Antibody variants against an Actinocorallia SCP-2 protein

The target is an SCP-2 sterol transfer family protein from Actinocorallia.

Target sequence: MAKHAFLSAAWLDAVDALRPEWPEPPAELAGLLINLIVKGGPDGDVQVHTNSGVVARGLDASATTTVTVPFEVAERLYVKNDPSLVMTAIMSGDLTIEGDSAQVMALIGVQGEPTAEQLAFQRKIQDLTA

Starting antibody Fv, with heavy (HC) and light (LC) chains each numbered sequentially: VH: QVQLQESGPGLVKPSETLSLTCTVSGFSNGGYLYHWVRQAPGKGLEWLGVINSKGNTFYNTPFTSRLTISVDTSKNQFSLKLSSVTAADTAVYYCARVDFLADVHWGQGTLVTVSS VL: EIVLTQSPDFQSVTPKEKVTITCRASQSIRKVLHWYQQKPDQSPKLLIKHASTLLSGIPSRFSGSGSGTDFTLTINSLEAEDAATYYCQQTYSFPFTFGQGTKLEIK

This is the structural model for those sequences.
């Protein structure tokens, strides 16, 4: 399976091609829409959104919260499930929120056991990511 | 139904540490943001700080050197320690929990008096 | 730090009248402004989130409006039970802040 840089056009195409295999979202994330402006990646800045925990191309007009986030922070969080840089980025001003900061802080603290299907899907995302 | 209950000493001597625990019971959803808020007698609400379920914190500016908020998810508890207290720290202390869908649940509040 | 300034500090009102409370932010907070009601000896109660979204179980006589720096809480036909102190709160950026409060009393 070819690997693609996180959030590259090819990566987004590969993630979108997995759409028929998208698992049921965790109840905590179902219907949650957040826009992301990801800064400083290898292909420049990228506009995406998350819908129930799955990243898709472009901003969604229905989302009320937009987070501007450094590429490394987004990659660690999404690909590695590692939030370790988020608070540092918030305090430094490198991560900014247009919308509810309490909602975002609650979201990065989300707990829940993923299903076997969700773990398998996450592994597919990791396998296609450089 | 989610319920929050503050507990801890109601009287603290000046220069000592105020310590409170909030116990959360009942139905529980995914992500949470836990707040401490206080209200001095006859005064308005003052936000102290927050902690999320993973232990990330943010404190209000006047309290950054004196305030510690911690969480123990295995006990469904979060706590507050405020060091070097003075009479100005006398207040009703509230704990509150906000989920990412913006539902908010408050404890009943507990009065802490700082007096020699 | 974003300062929220409420007006008025105090208002004595007649039942059935329309009451308007304002909250002004020291910088734009878009719509990330919430309204709380606090009755004597009780915990705060969230009435409205994100400027205008009424919480479930809150009477329809309450409404909120505004964006940017200027926000309004309206009680269209005041009931005796609405005697309370009202606070605005922003969660747009840390530190989160409350307005100083507006106390409503019944004449």
């Amino acid at each position: 399976m070819a690997k693609h840089a996180f959030l590259s056009a090819a990566w987004l195409d590969a993630v979108d091609a997995l759409r028929p295999e998208w698992p049921e979202p965790p109840a905590e994330l179902a219907g949650l829409l957040i826009n992301l402006i990801v800064k400083g990646g290898p292909d420049g800045d990228v506009q995406v959104h998350t819908n129930s925990g799955v990243v898709a191309r472009g901003l969604d007009a229905s989302a009320t919260t937009t987070v501007t986030v450094p590429f490394e922070v987004a990659e660690r969080l999404y690909v590695k499930n590692d939030p370790s840089l988020v608070m540092t980025a918030i305090m430094s001003g490198d991560l900014t929120i247009e919308g509810d900061s309490a909602q975002v802080m609650a979201l990065i603290g989300v707990q829940g056991e993923p299903t076997a299907e969700q773990l398998a899907f996450q592994r597919k995302i990791q396998d296609l990511t450089a | 139904q989610v319920q929050l209950q503050e507990s801890g000493p109601g009287l603290v001597k000046p220069s000592e540490t105020l310590s409170l625990t909030c116990t959360v019971s009942g139905f529980s959803n995914g992500g949470y943001l836990y707040h401490w808020v206080r209200q001095a007698p006859g005064k308005g609400l003052e936000w102290l700080g927050v902690i999320n379920s993973k232990g990330n914190t943010f404190y209000n500016t006047p309290f950054t050197s004196r305030l510690t908020i911690s969480v123990d998810t295995s006990k469904n508890q979060f706590s507050l320690k405020l060091s070097s207290v003075t009479a100005a720290d006398t207040a009703v202390y509230y704990c509150a929990r906000v989920d990412f869908l913006a539902d908010v649940h408050w404890g009943q509040g507990t009065l802490v008096t700082v007096s020699s | 730090e974003i300062v929220l300034t409420q007006s008025p500090d105090f208002q004595s009102v007649t039942p059935k009248e329309k009451v308007t409370i304002t909250c002004r932010a020291s910088q734009s907070i878009r719509k990330v402004l919430h309204w709380y009601q606090q009755k004597p000896d009780q915990s705060p109660k969230l009435l409205i989130k994100h400027a205008s979204t009424l919480l479930s179980g809150i009477p329809s006589r309450f409404s909120g409006s505004g964006s940017g720096t200027d926000f309004t809480l309206t009680i269209n036909s005041l009931e005796a039970e609405d005697a309370a102190t009202y606070y605005c709160q922003q969660t747009y950026s840390f530190p989160f802040t409350f307005g100083q409060g507006t106390k409503l009393e019944i004449k």

Every structure and every rise or fall in binding described here is a computed prediction, untested by measurement.

The first candidate, HC p.Asn52Arg/p.Phe58Ser, is far inferior by the score to the starting parent sequence. HC Asn52, in CDR-H2, hydrogen-bonds to the backbone of target Met105, while HC Phe58 grazes target Met87. The candidate cannot be placed reliably, perhaps because arginine is too long for that close backbone contact.

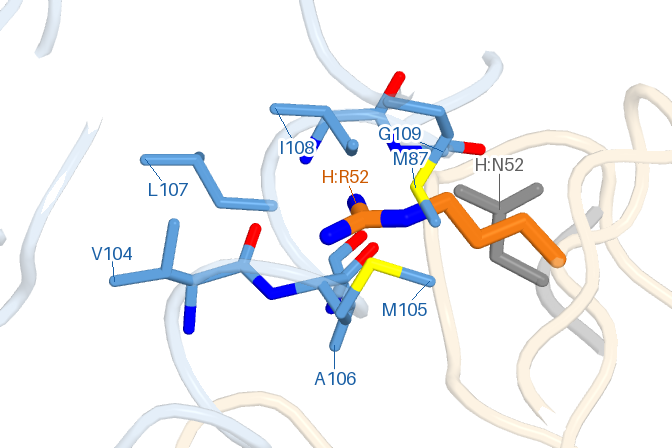
HC p.Asn52Arg overlaid on the parent pose near target Met105 and Gly109, with the old side chain gray, the new one orange and target residues blue. Each close-up shows one of several predicted models, with close polar atoms joined by dashes; the description keeps to bonds found in a majority of the models.

HC p.Gly30Glu/p.Phe100Tyr is also far inferior, and its binding mode is uncertain. In the parent sequence, HC Gly30 lies near target Glu28, and HC Phe100 in CDR-H3 rests against a patch including target Leu29, Leu107 and Val110. Charge repulsion or a poorly accommodated hydroxyl could be responsible.

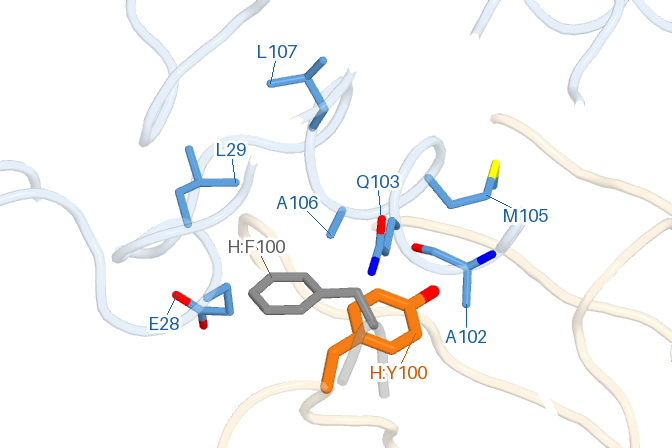
HC p.Phe100Tyr beside target Glu28, Leu29, Gln103 and Leu107.

Pairing HC p.Ser53Lys with LC p.Thr91Met gives an inferior candidate with no dependable pose. HC Ser53 originally contacts target Gln111, and LC Thr91 in CDR-L3 hydrogen-bonds to target Asp100. Methionine has no hydroxyl to offer that carboxylate, which may contribute.

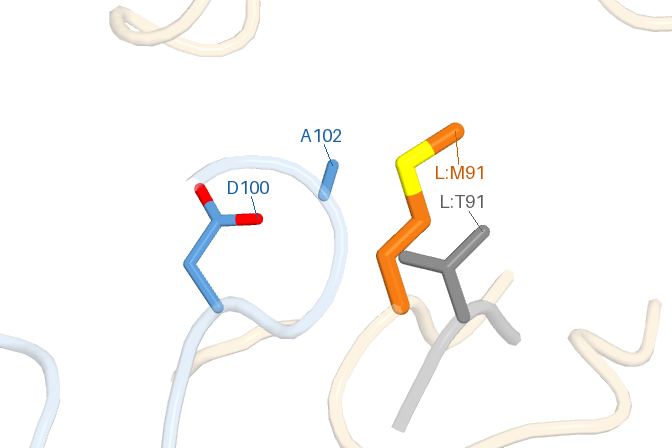
LC p.Thr91Met beside target Asp100 and Ala102.

HC p.Gly31Ala/p.Lys54Ser/p.Asn56Ile is superior by the score and becomes the parent sequence. HC Ala31 meets target Ala106, which glycine only brushed. Where lysine simply leaned on target Gly109, HC Ser54 hydrogen-bonds to the backbone of target Ile108 and Gly109, and HC Asn52 also gains a bond to that stretch. HC Ile56 keeps the contact with target Met87 and adds Met105. A small polar group facing backbone and a hydrophobic group facing methionines both seem apt, though their contributions cannot be separated.

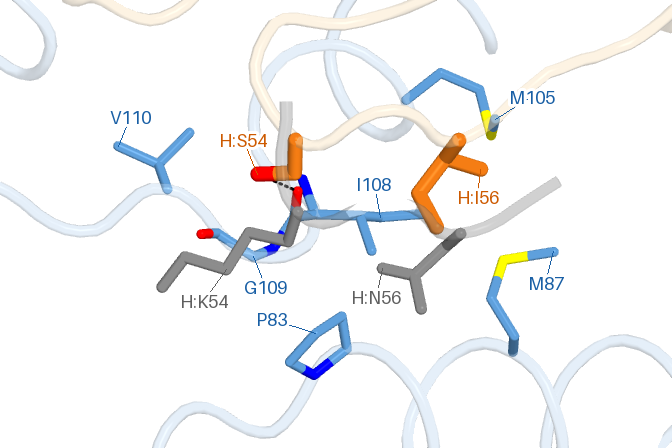
HC p.Lys54Ser/p.Asn56Ile with target Met87, Met105, Ile108 and Gly109.

Against this new parent sequence, HC p.Ser54Lys/p.Ile56His is inferior. HC His56 still reaches both target methionines, but HC Lys54 gives up serine's backbone hydrogen bonds, and HC Asn52 loses its bond to target Ile108. This suggests that the polar network matters, although histidine's greater polarity could also cost something.

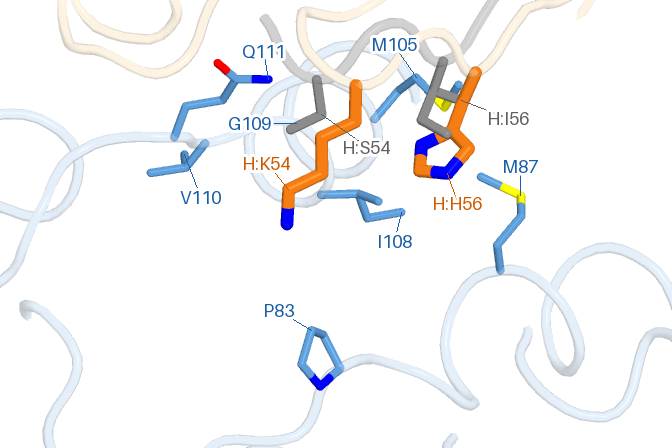
HC p.Ser54Lys/p.Ile56His with target Met87, Met105, Ile108 and Gly109.

LC p.Thr91Ile/p.Phe94Pro/p.Phe96Gln proves far inferior. In the parent sequence, LC Thr91 bonds to target Asp100, and the two phenylalanines cover target Ser101, Ala102 and Met105. No trustworthy complex emerges, plausibly because CDR-L3 loses its threonine hydroxyl and both rings while proline constrains its backbone.

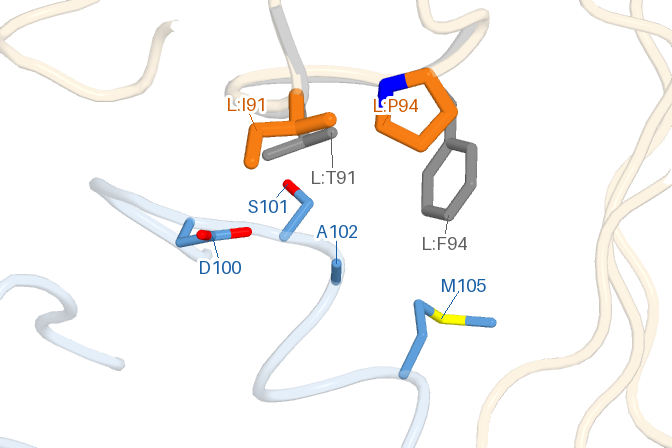
LC p.Thr91Ile/p.Phe94Pro overlaid on the parent pose near target Asp100, Ser101 and Met105.

HC p.Ser54Arg with LC p.Ser93Asn is inferior by the score. HC Arg54 reaches target Pro83 and Gln111 but lacks serine's backbone bonds, and the added reach apparently does not compensate. LC residue 93 only skims target Ser101 in either form.

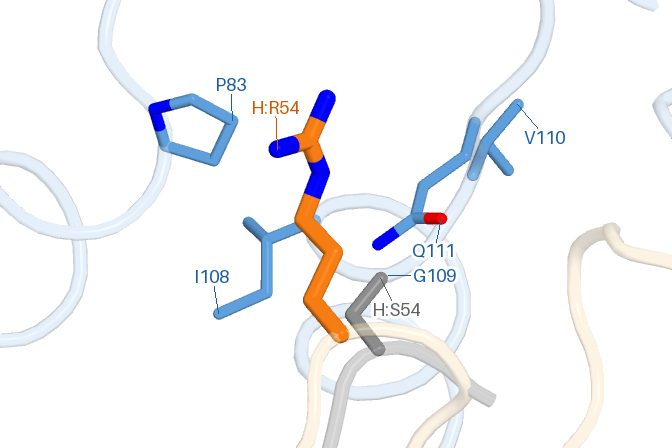
HC p.Ser54Arg among target Pro83, Gly109 and Gln111.

The candidate HC p.Asn52Pro/p.Ser54Met is far inferior and cannot be positioned with confidence. Both original side chains hydrogen-bond to the target backbone, between them engaging Met105, Ile108 and Gly109. Neither replacement side chain can donate such a bond, a likely reason for the drop.

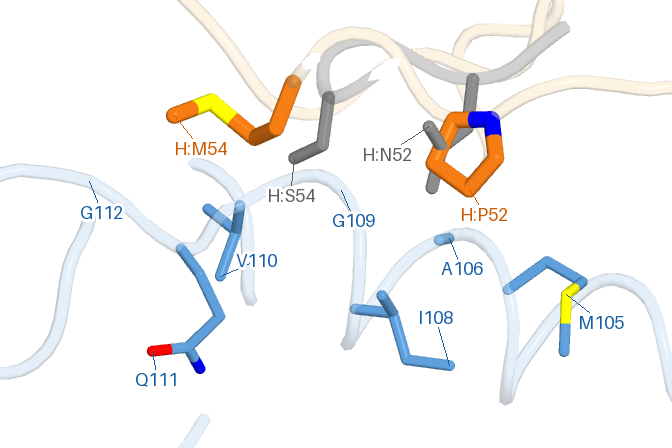
HC p.Asn52Pro/p.Ser54Met near target Met105, Ile108 and Gly109.

With HC p.Gly30Glu/p.Phe100Tyr/p.Leu101Ser, the result is inferior. HC Tyr100 lies against target Glu28, whereas phenylalanine met target Leu32 and Gln103. HC Ser101 loses leucine's contact with target Gly31, and HC Glu30 finds no lasting partner. Reduced hydrophobic contact may matter, as may the loss of CDR-H2 bonds to target Ile108.

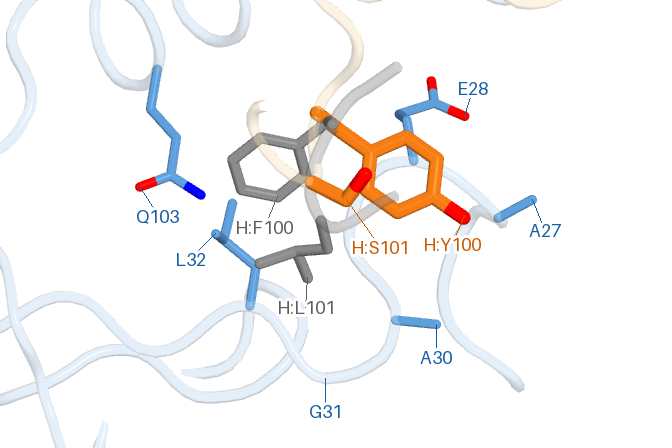
HC p.Phe100Tyr/p.Leu101Ser near target Glu28, Gly31, Leu32 and Gln103.

HC p.Tyr32Arg/p.Asn52Val/p.Ser54Arg is inferior by a wide margin, with no reliable pose. HC Tyr32 had only a glancing contact with target Ala106, so removing the backbone-binding side chains of HC Asn52 and Ser54 is the more evident, though unproven, explanation.

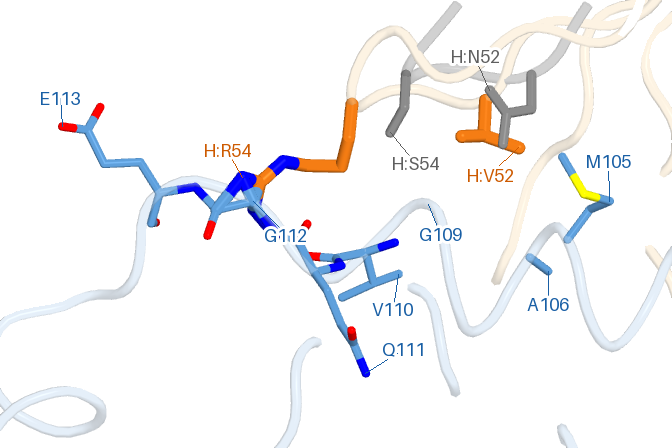
HC p.Asn52Val/p.Ser54Arg near target Met105, Gly109 and Gln111.

Combining HC p.Phe58Leu and LC p.Thr91Tyr yields a far inferior candidate whose placement is unresolved. HC Phe58 sits against target Met87 and Met105 in the parent sequence, and leucine may cover them less well. Tyrosine retains a hydroxyl but probably holds it too far out to reproduce threonine's bond to target Asp100.

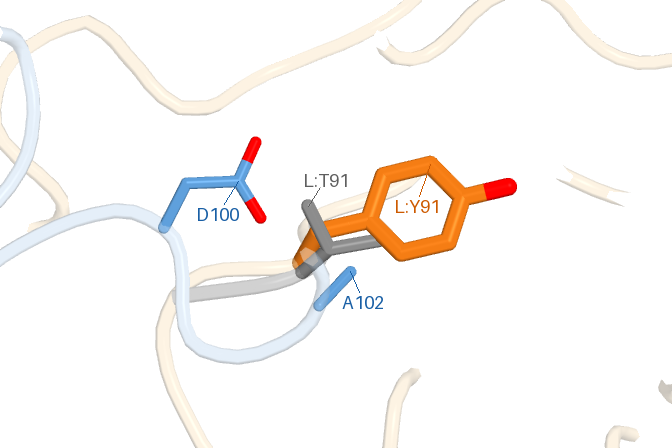
LC p.Thr91Tyr overlaid on the parent pose near target Asp100 and Ala102.

LC p.Val32Asn/p.Phe94Leu is likewise far inferior by the score. LC Val32 in CDR-L1 normally fits against target Gly99 and Asp100, and LC Phe94 against target Ser101 and Met105. Added polarity and the loss of a flat ring might spoil these fits, but there is no dependable model to show it.

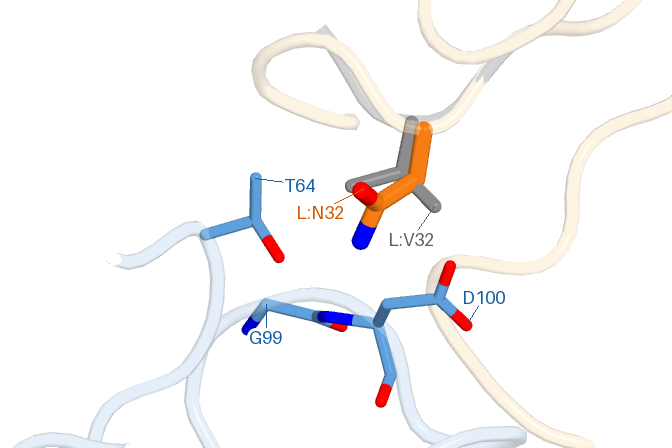
LC p.Val32Asn overlaid on the parent pose near target Thr64, Gly99 and Asp100.

HC p.Ile56Phe/p.Phe100Ala is far superior and is carried forward as the parent sequence. HC Phe56 keeps target Met87 and exchanges Met105 for Ile108, a hydrophobic setting suited to a ring. HC Ala100 touches target Leu107 and bonds through its backbone to target Gln103, while HC Leu101 gains target Glu28 and Leu32. The smaller side chain may let CDR-H3 settle more favorably. Neither replacement is tested alone, and the gain comes despite some lost CDR-H2 hydrogen bonds.

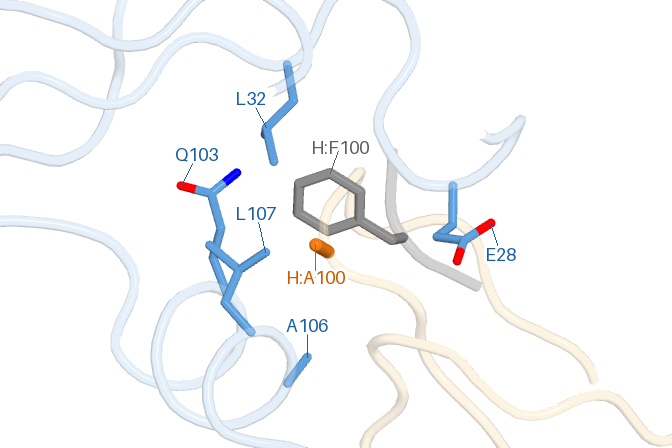
HC p.Phe100Ala among target Glu28, Leu32, Gln103 and Leu107.

HC p.Ser54Arg/p.Ala100Tyr with LC p.Thr91Ser is far inferior to that parent sequence. HC Arg54 adds a bond to the backbone of target Val110, and HC Tyr100 adds bonds to that of target Glu28 and Ala30. Meanwhile, HC Leu101 loses target Glu28 and Leu32, and LC Ser91 keeps threonine's hydrogen bonds but not its packing against target Ala102. These losses may count, but with so much gained, the contacts do not explain the size of the drop.

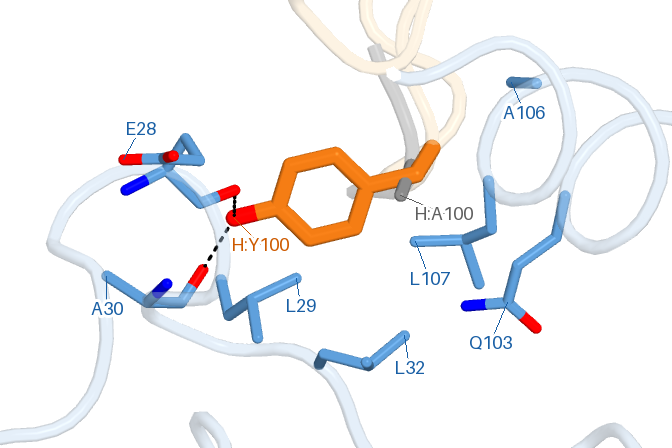
HC p.Ala100Tyr among target Glu28, Ala30, Leu32 and Leu107.

HC p.Val98Ser with LC p.Phe96Leu is superior by the score, and both replacements are kept. Neither new residue contacts the target steadily, although valine had brushed target Ala106 and phenylalanine had rested on target Ser101 and Ala102. The benefit therefore seems indirect. HC Asn52 and Ser54 regain bonds to the backbone of target Ile108 and Gly109, respectively, and LC Thr91 adds a main-chain bond with target Ala102. Smaller side chains may allow neighboring loops to seat better.

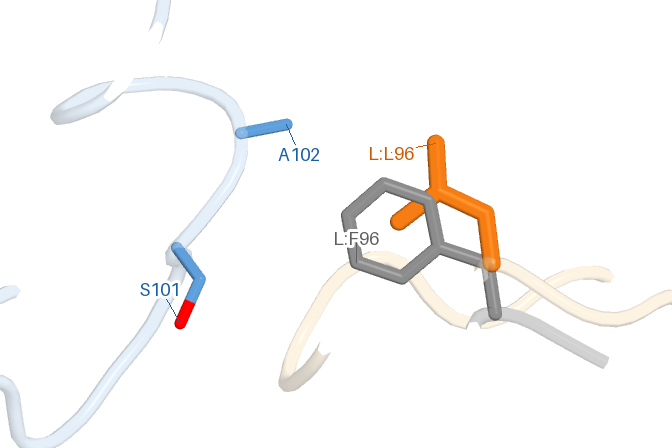
LC p.Phe96Leu beside target Ser101 and Ala102.

The best design overall carries HC p.Gly31Ala/p.Lys54Ser/p.Asn56Phe/p.Val98Ser/p.Phe100Ala and LC p.Phe96Leu. It is far superior to the start by the score, and its interface is confidently predicted.

Final sequence: VH: QVQLQESGPGLVKPSETLSLTCTVSGFSNGAYLYHWVRQAPGKGLEWLGVINSSGFTFYNTPFTSRLTISVDTSKNQFSLKLSSVTAADTAVYYCARSDALADVHWGQGTLVTVSS VL: EIVLTQSPDFQSVTPKEKVTITCRASQSIRKVLHWYQQKPDQSPKLLIKHASTLLSGIPSRFSGSGSGTDFTLTINSLEAEDAATYYCQQTYSFPLTFGQGTKLEIK

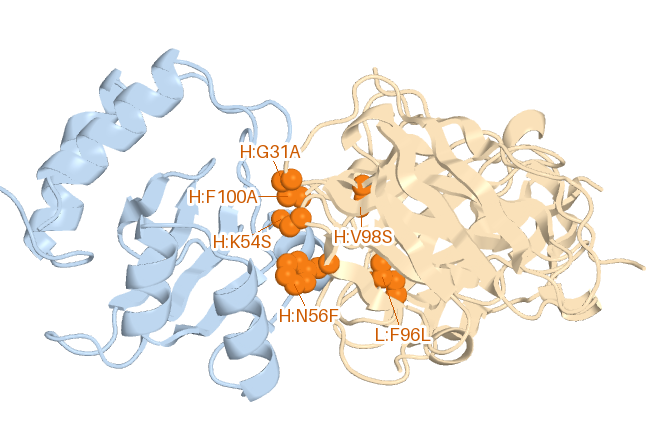
The final complex, with the target pale blue, the antibody pale orange and side chains that differ from the start as orange spheres.

The predictions favor a binder that grips the target from Glu98 to Gly109, often by its backbone. In CDR-H2, that means short hydrogen-bonding side chains, HC Asn52 and Ser54, facing target Met105, Ile108 and Gly109, with hydrophobic HC Phe56 against target Pro83, Met87 and Ile108. In CDR-H3, they favor small HC Ala100 beside target Gln103 and Leu107, with HC Leu101 against target Glu28 and Leu32.

On the light chain, the favored design meets target Asp100 with hydrogen bonds from LC His50 and Thr91, and target Glu98 with a hydrogen bond from LC Tyr92 and a salt bridge from LC Arg30. LC Val32, LC Phe94 and HC Leu33 supply nonpolar packing.

The predictions disfavor candidates that replace HC Asn52, LC Thr91 or LC Phe94, put a long side chain at HC position 54, or put tyrosine at HC position 100. These replacements always come with others, so the pattern is firmer than the verdict on any one of them.